A lysine sits in a loop of the target, a STAS domain-containing protein, with a phenylalanine, a tryptophan and a leucine from the starting binder gathered around it. That binder is a 92-residue helical miniprotein that meets the target through its third and fourth helices.

The target sequence: MSFIAYSNDTHTVIEVDAPHFDAKTVPSFRQCIDGLDDSLNRCMLLDLTSVTFMDSSALGALMALRKTHQCDTICLITESVPVLQLLKVTKVDQLVTVYPDLEQAITAN

The starting binder: SEALRKEVLGLLEDLIEKLKDFADDDVKDLFKKAADVIKKLDDARRRVIRSELNTAIDYADDSDDLKEPQQVGVYLLEGIIDIGDFWDDLNN

In silico complex, binder last:
Amino acid sequence: MSFIAYSNDTHTVIEVDAPHFDAKTVPSFRQCIDGLDDSLNRCMLLDLTSVTFMDSSALGALMALRKTHQCDTICLITESVPVLQLLKVTKVDQLVTVYPDLEQAITAN
Amino acid sequence: SEALRKEVLGLLEDLIEKLKDFADDDVKDLFKKAADVIKKLDDARRRVIRSELNTAIDYADDSDDLKEPQQVGVYLLEGIIDIGDFWDDLNN
């Protein structure tokens, strides 16, 4: 299970290279986020392209990320129906913007 | 429904019992807060949480060393609470 993060002056991209982003992987996600410099970004791009399942622990970690790093914008990259349905049920889709691929997310932000 | 609410609260209690060696005052507070969220949620979100609690319970049941299952359980409780806080903000 790995999280790969990279950033520039305007974006931080976090890639979730696993089929599940859930309570078992949240500690690794938090460790990855703790390694980021708070001053680097105002736009967080979470690339969930490979993710087919997500749970409330992962969503909670995203919400905590907003509070802790004061990210103005969180964008999710996914076309996964189960992930999109979770976002809708929890209404997190009202908090974040979703793009079908990373290029569109970068271009829009 | 009251039946689903009771079922999910029962699963929460089962999880906390499995994590009892990790259950200091901070963990007990997380449990109380998560229970309050489950009481306020609708059934669609309760079904999501039910599945997540069953997964966490199974992880604890399948593990010889409960260190990681305890950590997973704590993160799940925090996630439930964070979603509940977001929900309250939307409705206020």
């Amino acid at each position: 299970m790995s999280f790969i993060a990279y950033s520039n002056d305007t974006h931080t991209v976090i890639e979730v290279d696993a089929p599940h982003f859930d309570a078992k992987t949240v500690p690794s996600f938090r460790q990855c986020i703790d390694g980021l410099d708070d001053s680097l970004n105002r736009c967080m791009l979470l690339d969930l392209t490979s993710v087919t399942f997500m749970d409330s622990s992962a969503l909670g970690a995203l919400m905590a990320l907003r509070k802790t790093h004061q990210c103005d914008t969180i964008c999710l990259i996914t076309e996964s129906v189960p992930v999109l349905q979770l976002l809708k049920v929890t209404k997190v889709d009202q908090l974040v913007t979703v793009y079908p691929d990373l290029e569109q997310a970068i271009t829009a932000n | 429904s009251e039946a689903l609410r009771k079922e999910v609260l029962g699963l929460l209690e089962d999880l906390i019992e499995k994590l009892k060696d990790f259950a200091d005052d901070d963990v007990k507070d997380l449990f109380k807060k998560a229970a309050d969220v489950i009481k306020k949620l609708d059934d669609a979100r309760r079904r999501v949480i039910r599945s997540e609690l069953n997964t966490a319970i199974d992880y604890a049941d399948d593990s010889d060393d409960l260190k990681e299952p305890q950590q997973v359980g704590v993160y799940l409780l925090e996630g439930i609470i964070d979603i509940g806080d977001f929900w309250d903000d939307l409705n206020n």

Every structure and binding outcome here comes from computation, not experiment. Each candidate is built on, and compared with, the best design so far, which we call the baseline. Substitutions are always in the binder.

Introduced into the starting design, R45M/I83T produces a predicted loss in binding. The binder's R45 lies against target V89 and hydrogen bonds to its backbone, while I83 rests on target S56 and L59. Methionine cannot donate that bond, and threonine offers less nonpolar surface. Either could matter, but the candidate has no reliable placement to inspect, and it is dropped.

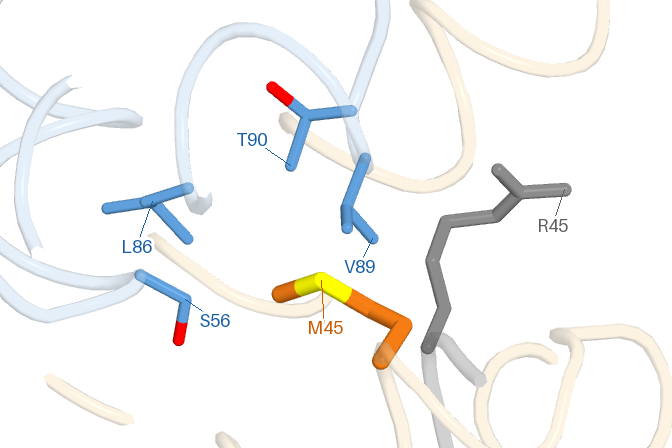
R45M near target S56, L86, V89 and T90, with the old side chain in gray, the new one in orange and target residues in blue. Only one of the repeated predictions is pictured each time, with dashes for its possible hydrogen bonds; the text goes by what most predictions agree on, which may be fewer bonds.

In this binder, V72L/F86Y reduces predicted binding. V72 normally touches target A23 and K24, and F86 nestles among target M63, K91, V92 and L95. A tyrosine hydroxyl may be unwelcome in that largely greasy patch, though the modelled complex is too uncertain to blame either substitution. The starting design remains the baseline.

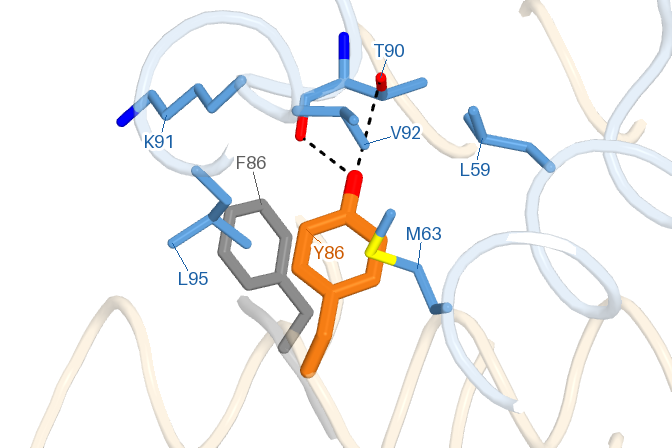
F86Y among target L59, M63, K91, V92 and L95.

Per the model, V72Y probably boosts affinity by a wide margin. Tyrosine meets the same target residues as valine, A23 and K24, and its broad ring plausibly covers more of the alanine and the lysine's hydrocarbon stem.

The interface also shifts elsewhere. Binder R45 reaches target T90, V48 meets target L86, and D82 forms a salt bridge with target R30. Meanwhile, the hydrogen bonds from binder R45 to target V89 and from binder L76 to target S57 disappear, and I83 leaves target S56. V72Y joins the baseline.

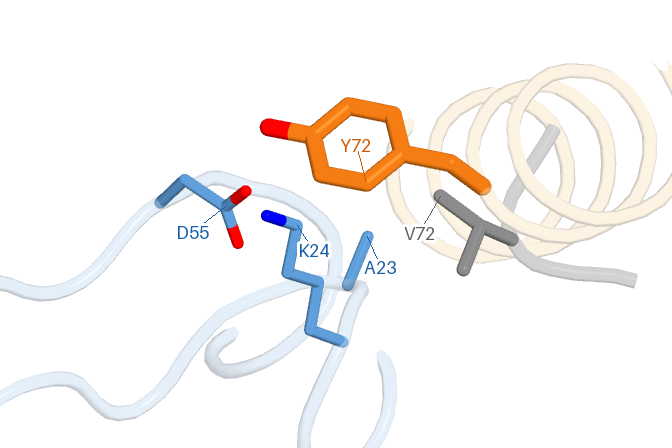
V72Y beside target A23, K24 and D55.

The next candidate is D82E, and its computed binding is on par with the baseline. The longer acid still lies over target G60 but gives up the salt bridge to R30, while binder I83 picks up target V92. These changes may offset each other, and the baseline keeps its aspartate.

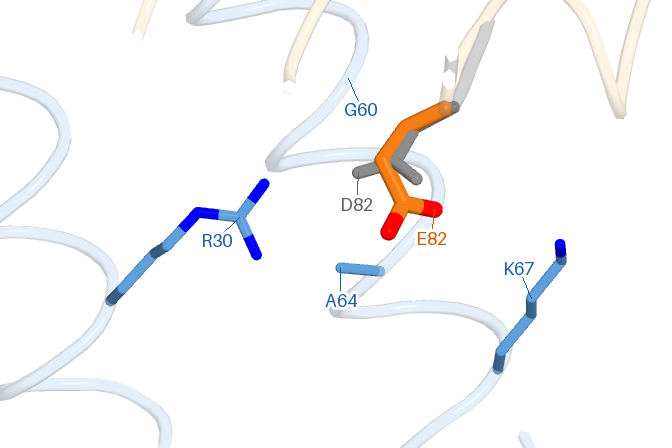
D82E with target R30, G60, A64 and K67.

The Y75N/D82E candidate is expected to bind more tightly than the baseline. Where Y75 simply leans on target P27, asparagine keeps that contact, touches target A23 and hydrogen bonds to its backbone. A small amide is well suited to pairing with the exposed backbone of a loop. This time E82 holds both target G60 and the R30 salt bridge. Since D82E alone is neutral, the gain likely comes from Y75N or from the pairing, and both are carried forward.

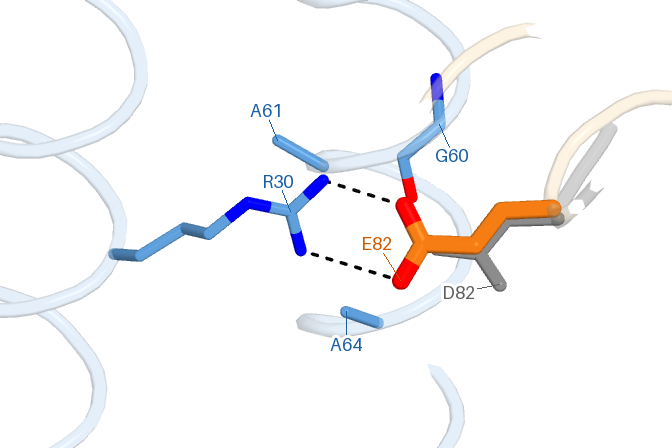
D82E with target R30, G60, A61 and A64.

When D62N is applied, modelled binding stays about the same. Neither the aspartate nor the asparagine at this third-helix position makes lasting contact with the target, so removing the charge presumably matters little. The baseline is unchanged.

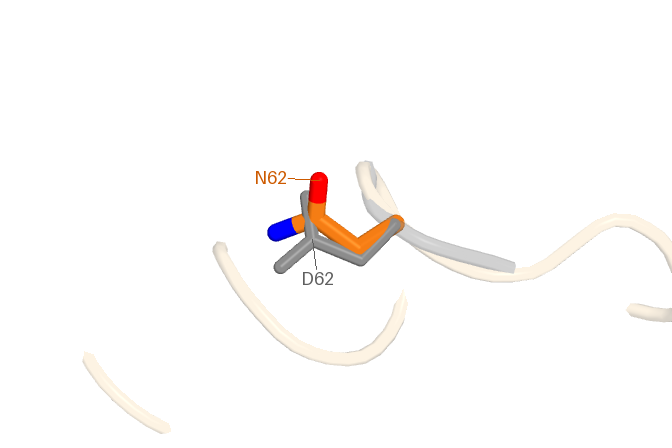
D62N, with no target residue near enough to draw.

Introduced into the baseline, Y72N produces a large loss in predicted binding. Asparagine gains a hydrogen bond to the backbone of target K24 but surrenders the ring's packing against A23 and K24. With both valine and asparagine faring much worse than tyrosine, this position seems to reward broad surface coverage. Y72 stays.

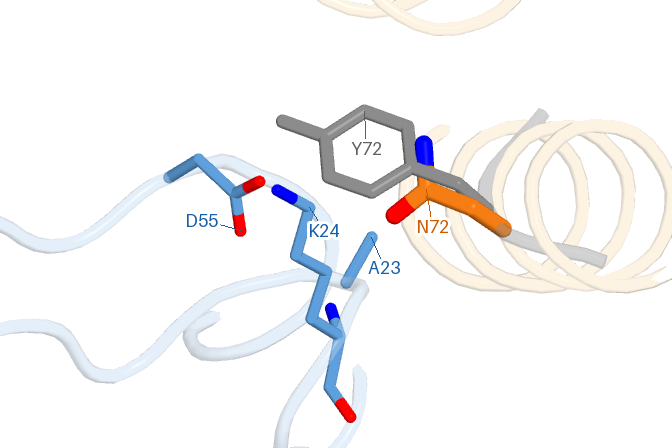
Y72N beside target A23, K24 and D55.

In this binder, F22L/R45F does not appreciably alter computed binding. Binder position 22 has no stable contact with the target either way, and F45 rests on target V89 and T90 as arginine does. Target R30 trades binder E82 for E78, and E82 pairs with target K67. On the other hand, binder V48 leaves target L86, and E52 comes near the like-charged target D55. The exchanges appear to balance, and neither substitution is kept from this candidate.

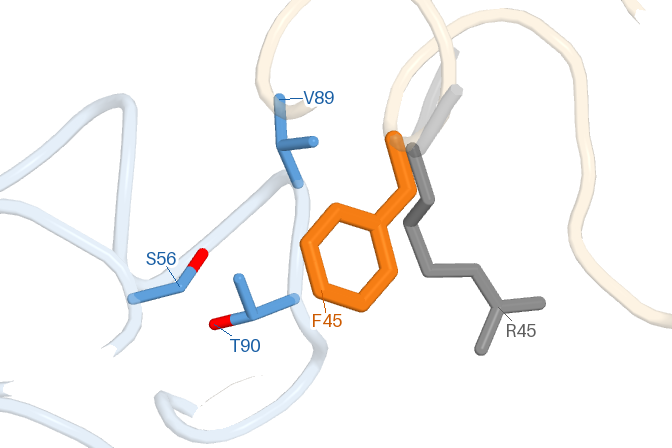
R45F near target S56, V89 and T90.

Per the model, E82Q/L90D probably lowers affinity. Glutamine stays on target G60 but turns the R30 salt bridge into a hydrogen bond. Aspartate loses the leucine's contact with target K91, despite carrying the opposite charge to that lysine, and binder F86 slips off target K91 and V92. The end of the fourth helix may need nonpolar packing to stay seated, although the two substitutions cannot be separated here. Both are dropped.

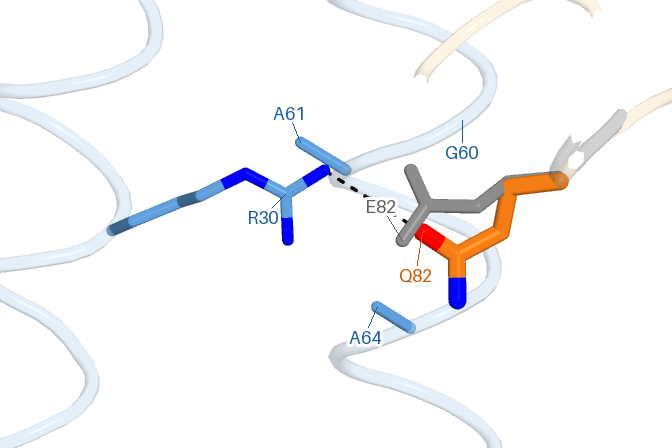
E82Q with target R30, G60, A61 and A64.

Next comes R45V/E52R, whose predicted binding is far weaker than the baseline's. Binder E52 ordinarily sits against target D55 and S56, hydrogen bonding to both the serine's side chain and its backbone. Arginine might look like a natural partner for D55, but it cannot accept hydrogen bonds as glutamate does. Valine also has less reach toward target V89 and T90 than R45. No trustworthy arrangement emerges to check either idea, and the baseline stands.

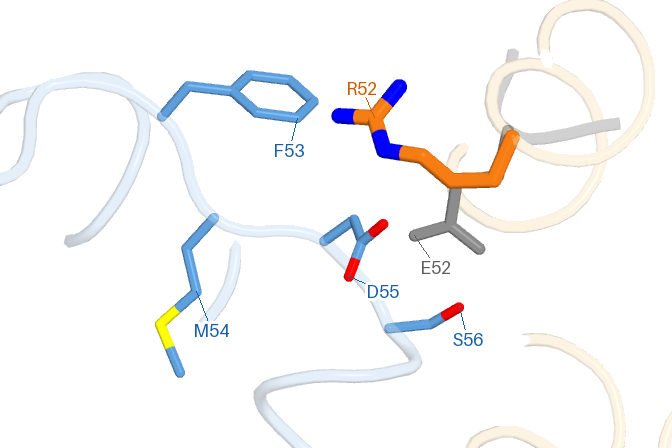
E52R beside target F53, M54, D55 and S56.

The E82Y/L90N candidate is expected to bind less tightly than the baseline. Tyrosine covers target G60 without the salt bridge to R30, asparagine lets go of target K91, and binder F86 again loses target K91 and V92. The repeat fits the idea that L90 helps seat its neighbor one helical turn away, but both of these candidates also remove the charge at position 82. Neither substitution is adopted.

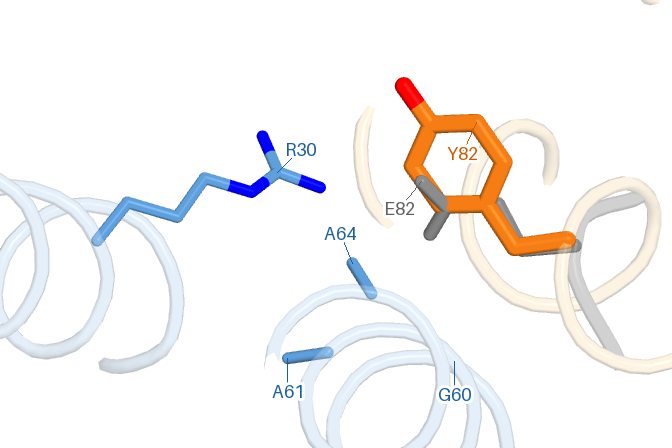
E82Y with target R30, G60, A61 and A64.

When E52Y/N75V is applied, modelled binding weakens sharply. The pair replaces the glutamate that hydrogen bonds to target S56 and the asparagine that bonds to the backbone of target A23. Valine has no polar side-chain group, and tyrosine is a bulky stand-in for a carboxylate. Lost polar anchoring is a reasonable guess, though the binder's position on the target is left unresolved. The candidate is set aside.

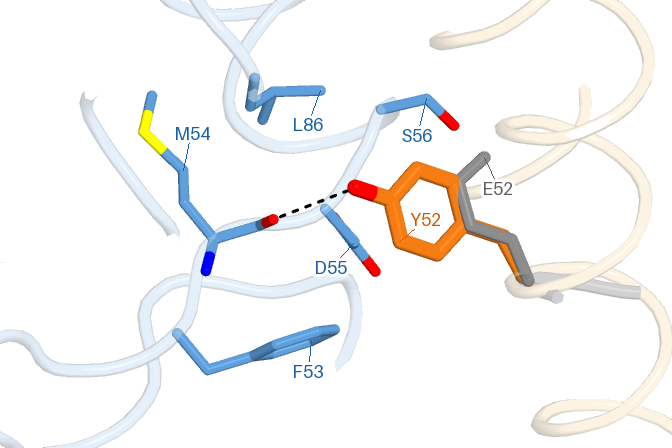
E52Y near target F53, M54, D55, S56 and L86.

Introduced into the baseline, W87I produces a predicted loss in binding. Tryptophan lies against target T90 and donates a hydrogen bond to its backbone, whereas the smaller isoleucine has no side-chain donor and only grazes it. Binder E82 also switches from target R30 to K67, and I83 regains target S56. The lost hold on T90 may be the cost in this setting, and the baseline is retained.

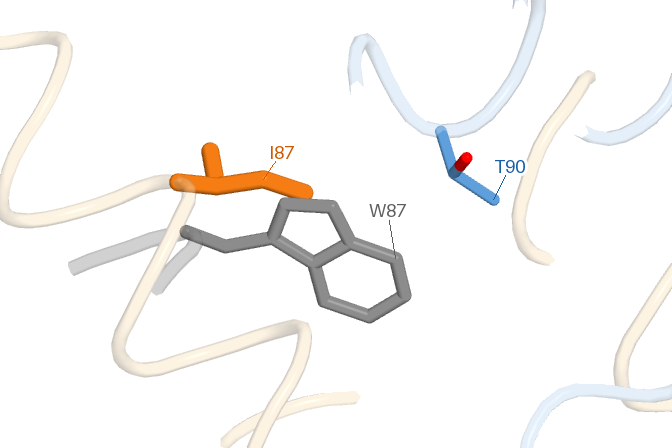
W87I beside target T90.

In this binder, R45F/W87I boosts predicted binding. That is surprising, since on the same baseline W87I hurts alone and R45F is neutral alongside F22L. F45 now rests on target T90 but not V89, binder A44 takes up V89, and I87 again just brushes T90. Binder E78 replaces E82 as the partner of target R30, E82 reaches target M63, and V48 leaves target L86.

Perhaps a ring at position 45 settles better without a bulky tryptophan beside the same threonine, but the contacts do not fully explain the gain. The two substitutions enter the baseline together.

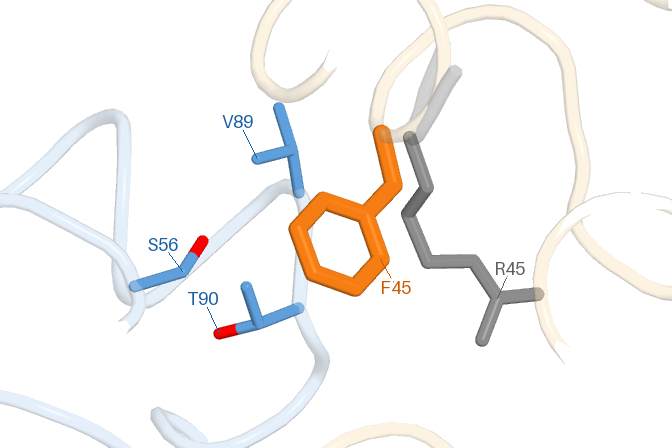
R45F with target S56, V89 and T90.

Per the model, A44I/E82F probably lowers affinity a great deal. I44 still touches target V89, and F82 spans the same target G60, M63, A64 and K67 as glutamate. What disappears is the salt bridge that E82 makes with K67 in this baseline, along with binder I83's contact with target S56. Lost charge pairing or crowding from either larger side chain could be responsible, and both are rejected.

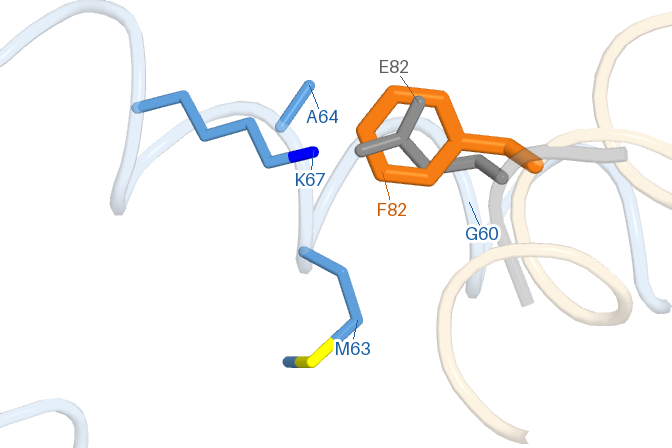
E82F against target G60, M63, A64 and K67.

For the A35E candidate, computed binding is on par with the baseline. This position is on the binder's second helix, where neither alanine nor glutamate engages the target consistently, so the added charge probably has little to act on. The substitution is not kept.

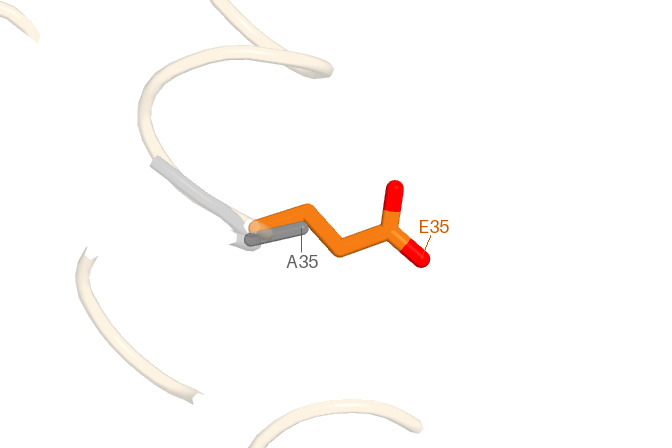
A35E, with no target residue close enough to show.

The best design overall carries R45F/V72Y/Y75N/D82E/W87I. It is predicted to bind far better than the starting design, and its interface is modelled with confidence.

The final sequence: SEALRKEVLGLLEDLIEKLKDFADDDVKDLFKKAADVIKKLDDAFRRVIRSELNTAIDYADDSDDLKEPQQYGVNLLEGIIEIGDFIDDLNN

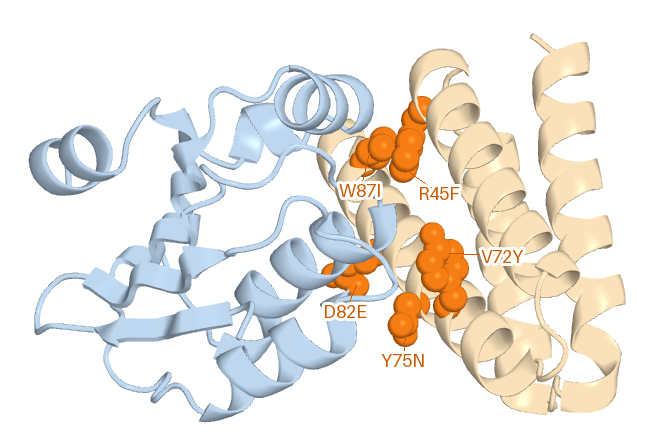
The whole final complex, with the target in pale blue, the binder in pale orange and the side chains that differ from the start as orange spheres.

So what does this target want? At its A23 and K24 loop, the predictions favor a broad aromatic side chain at binder position 72, the clearest single-position preference in the series. Binder Y59 also rests on that lysine, and a small hydrogen-bonding residue, N75, meets the loop's backbone.

Along the target's helices, the predictions favor keeping the binder's acids: E52 to hydrogen bond with target S56, E78 to pair with R30, and E82 to lie across G60 and reach K67. Nonpolar side chains carry the rest, with binder I83 on target S56, L59 and T90, F86 among target M63, K91, V92 and L95, and L90 against target K91. Around target V89 and T90, the favored arrangement is binder A44 and F45, with F45 and I87 introduced as a pair.

The predictions argue against shrinking Y72 or replacing W87 with isoleucine on its own. More tentatively, because the evidence comes from paired substitutions, they disfavor arginine or tyrosine at 52, an uncharged residue at 82, and added polarity at 83, 86 or 90.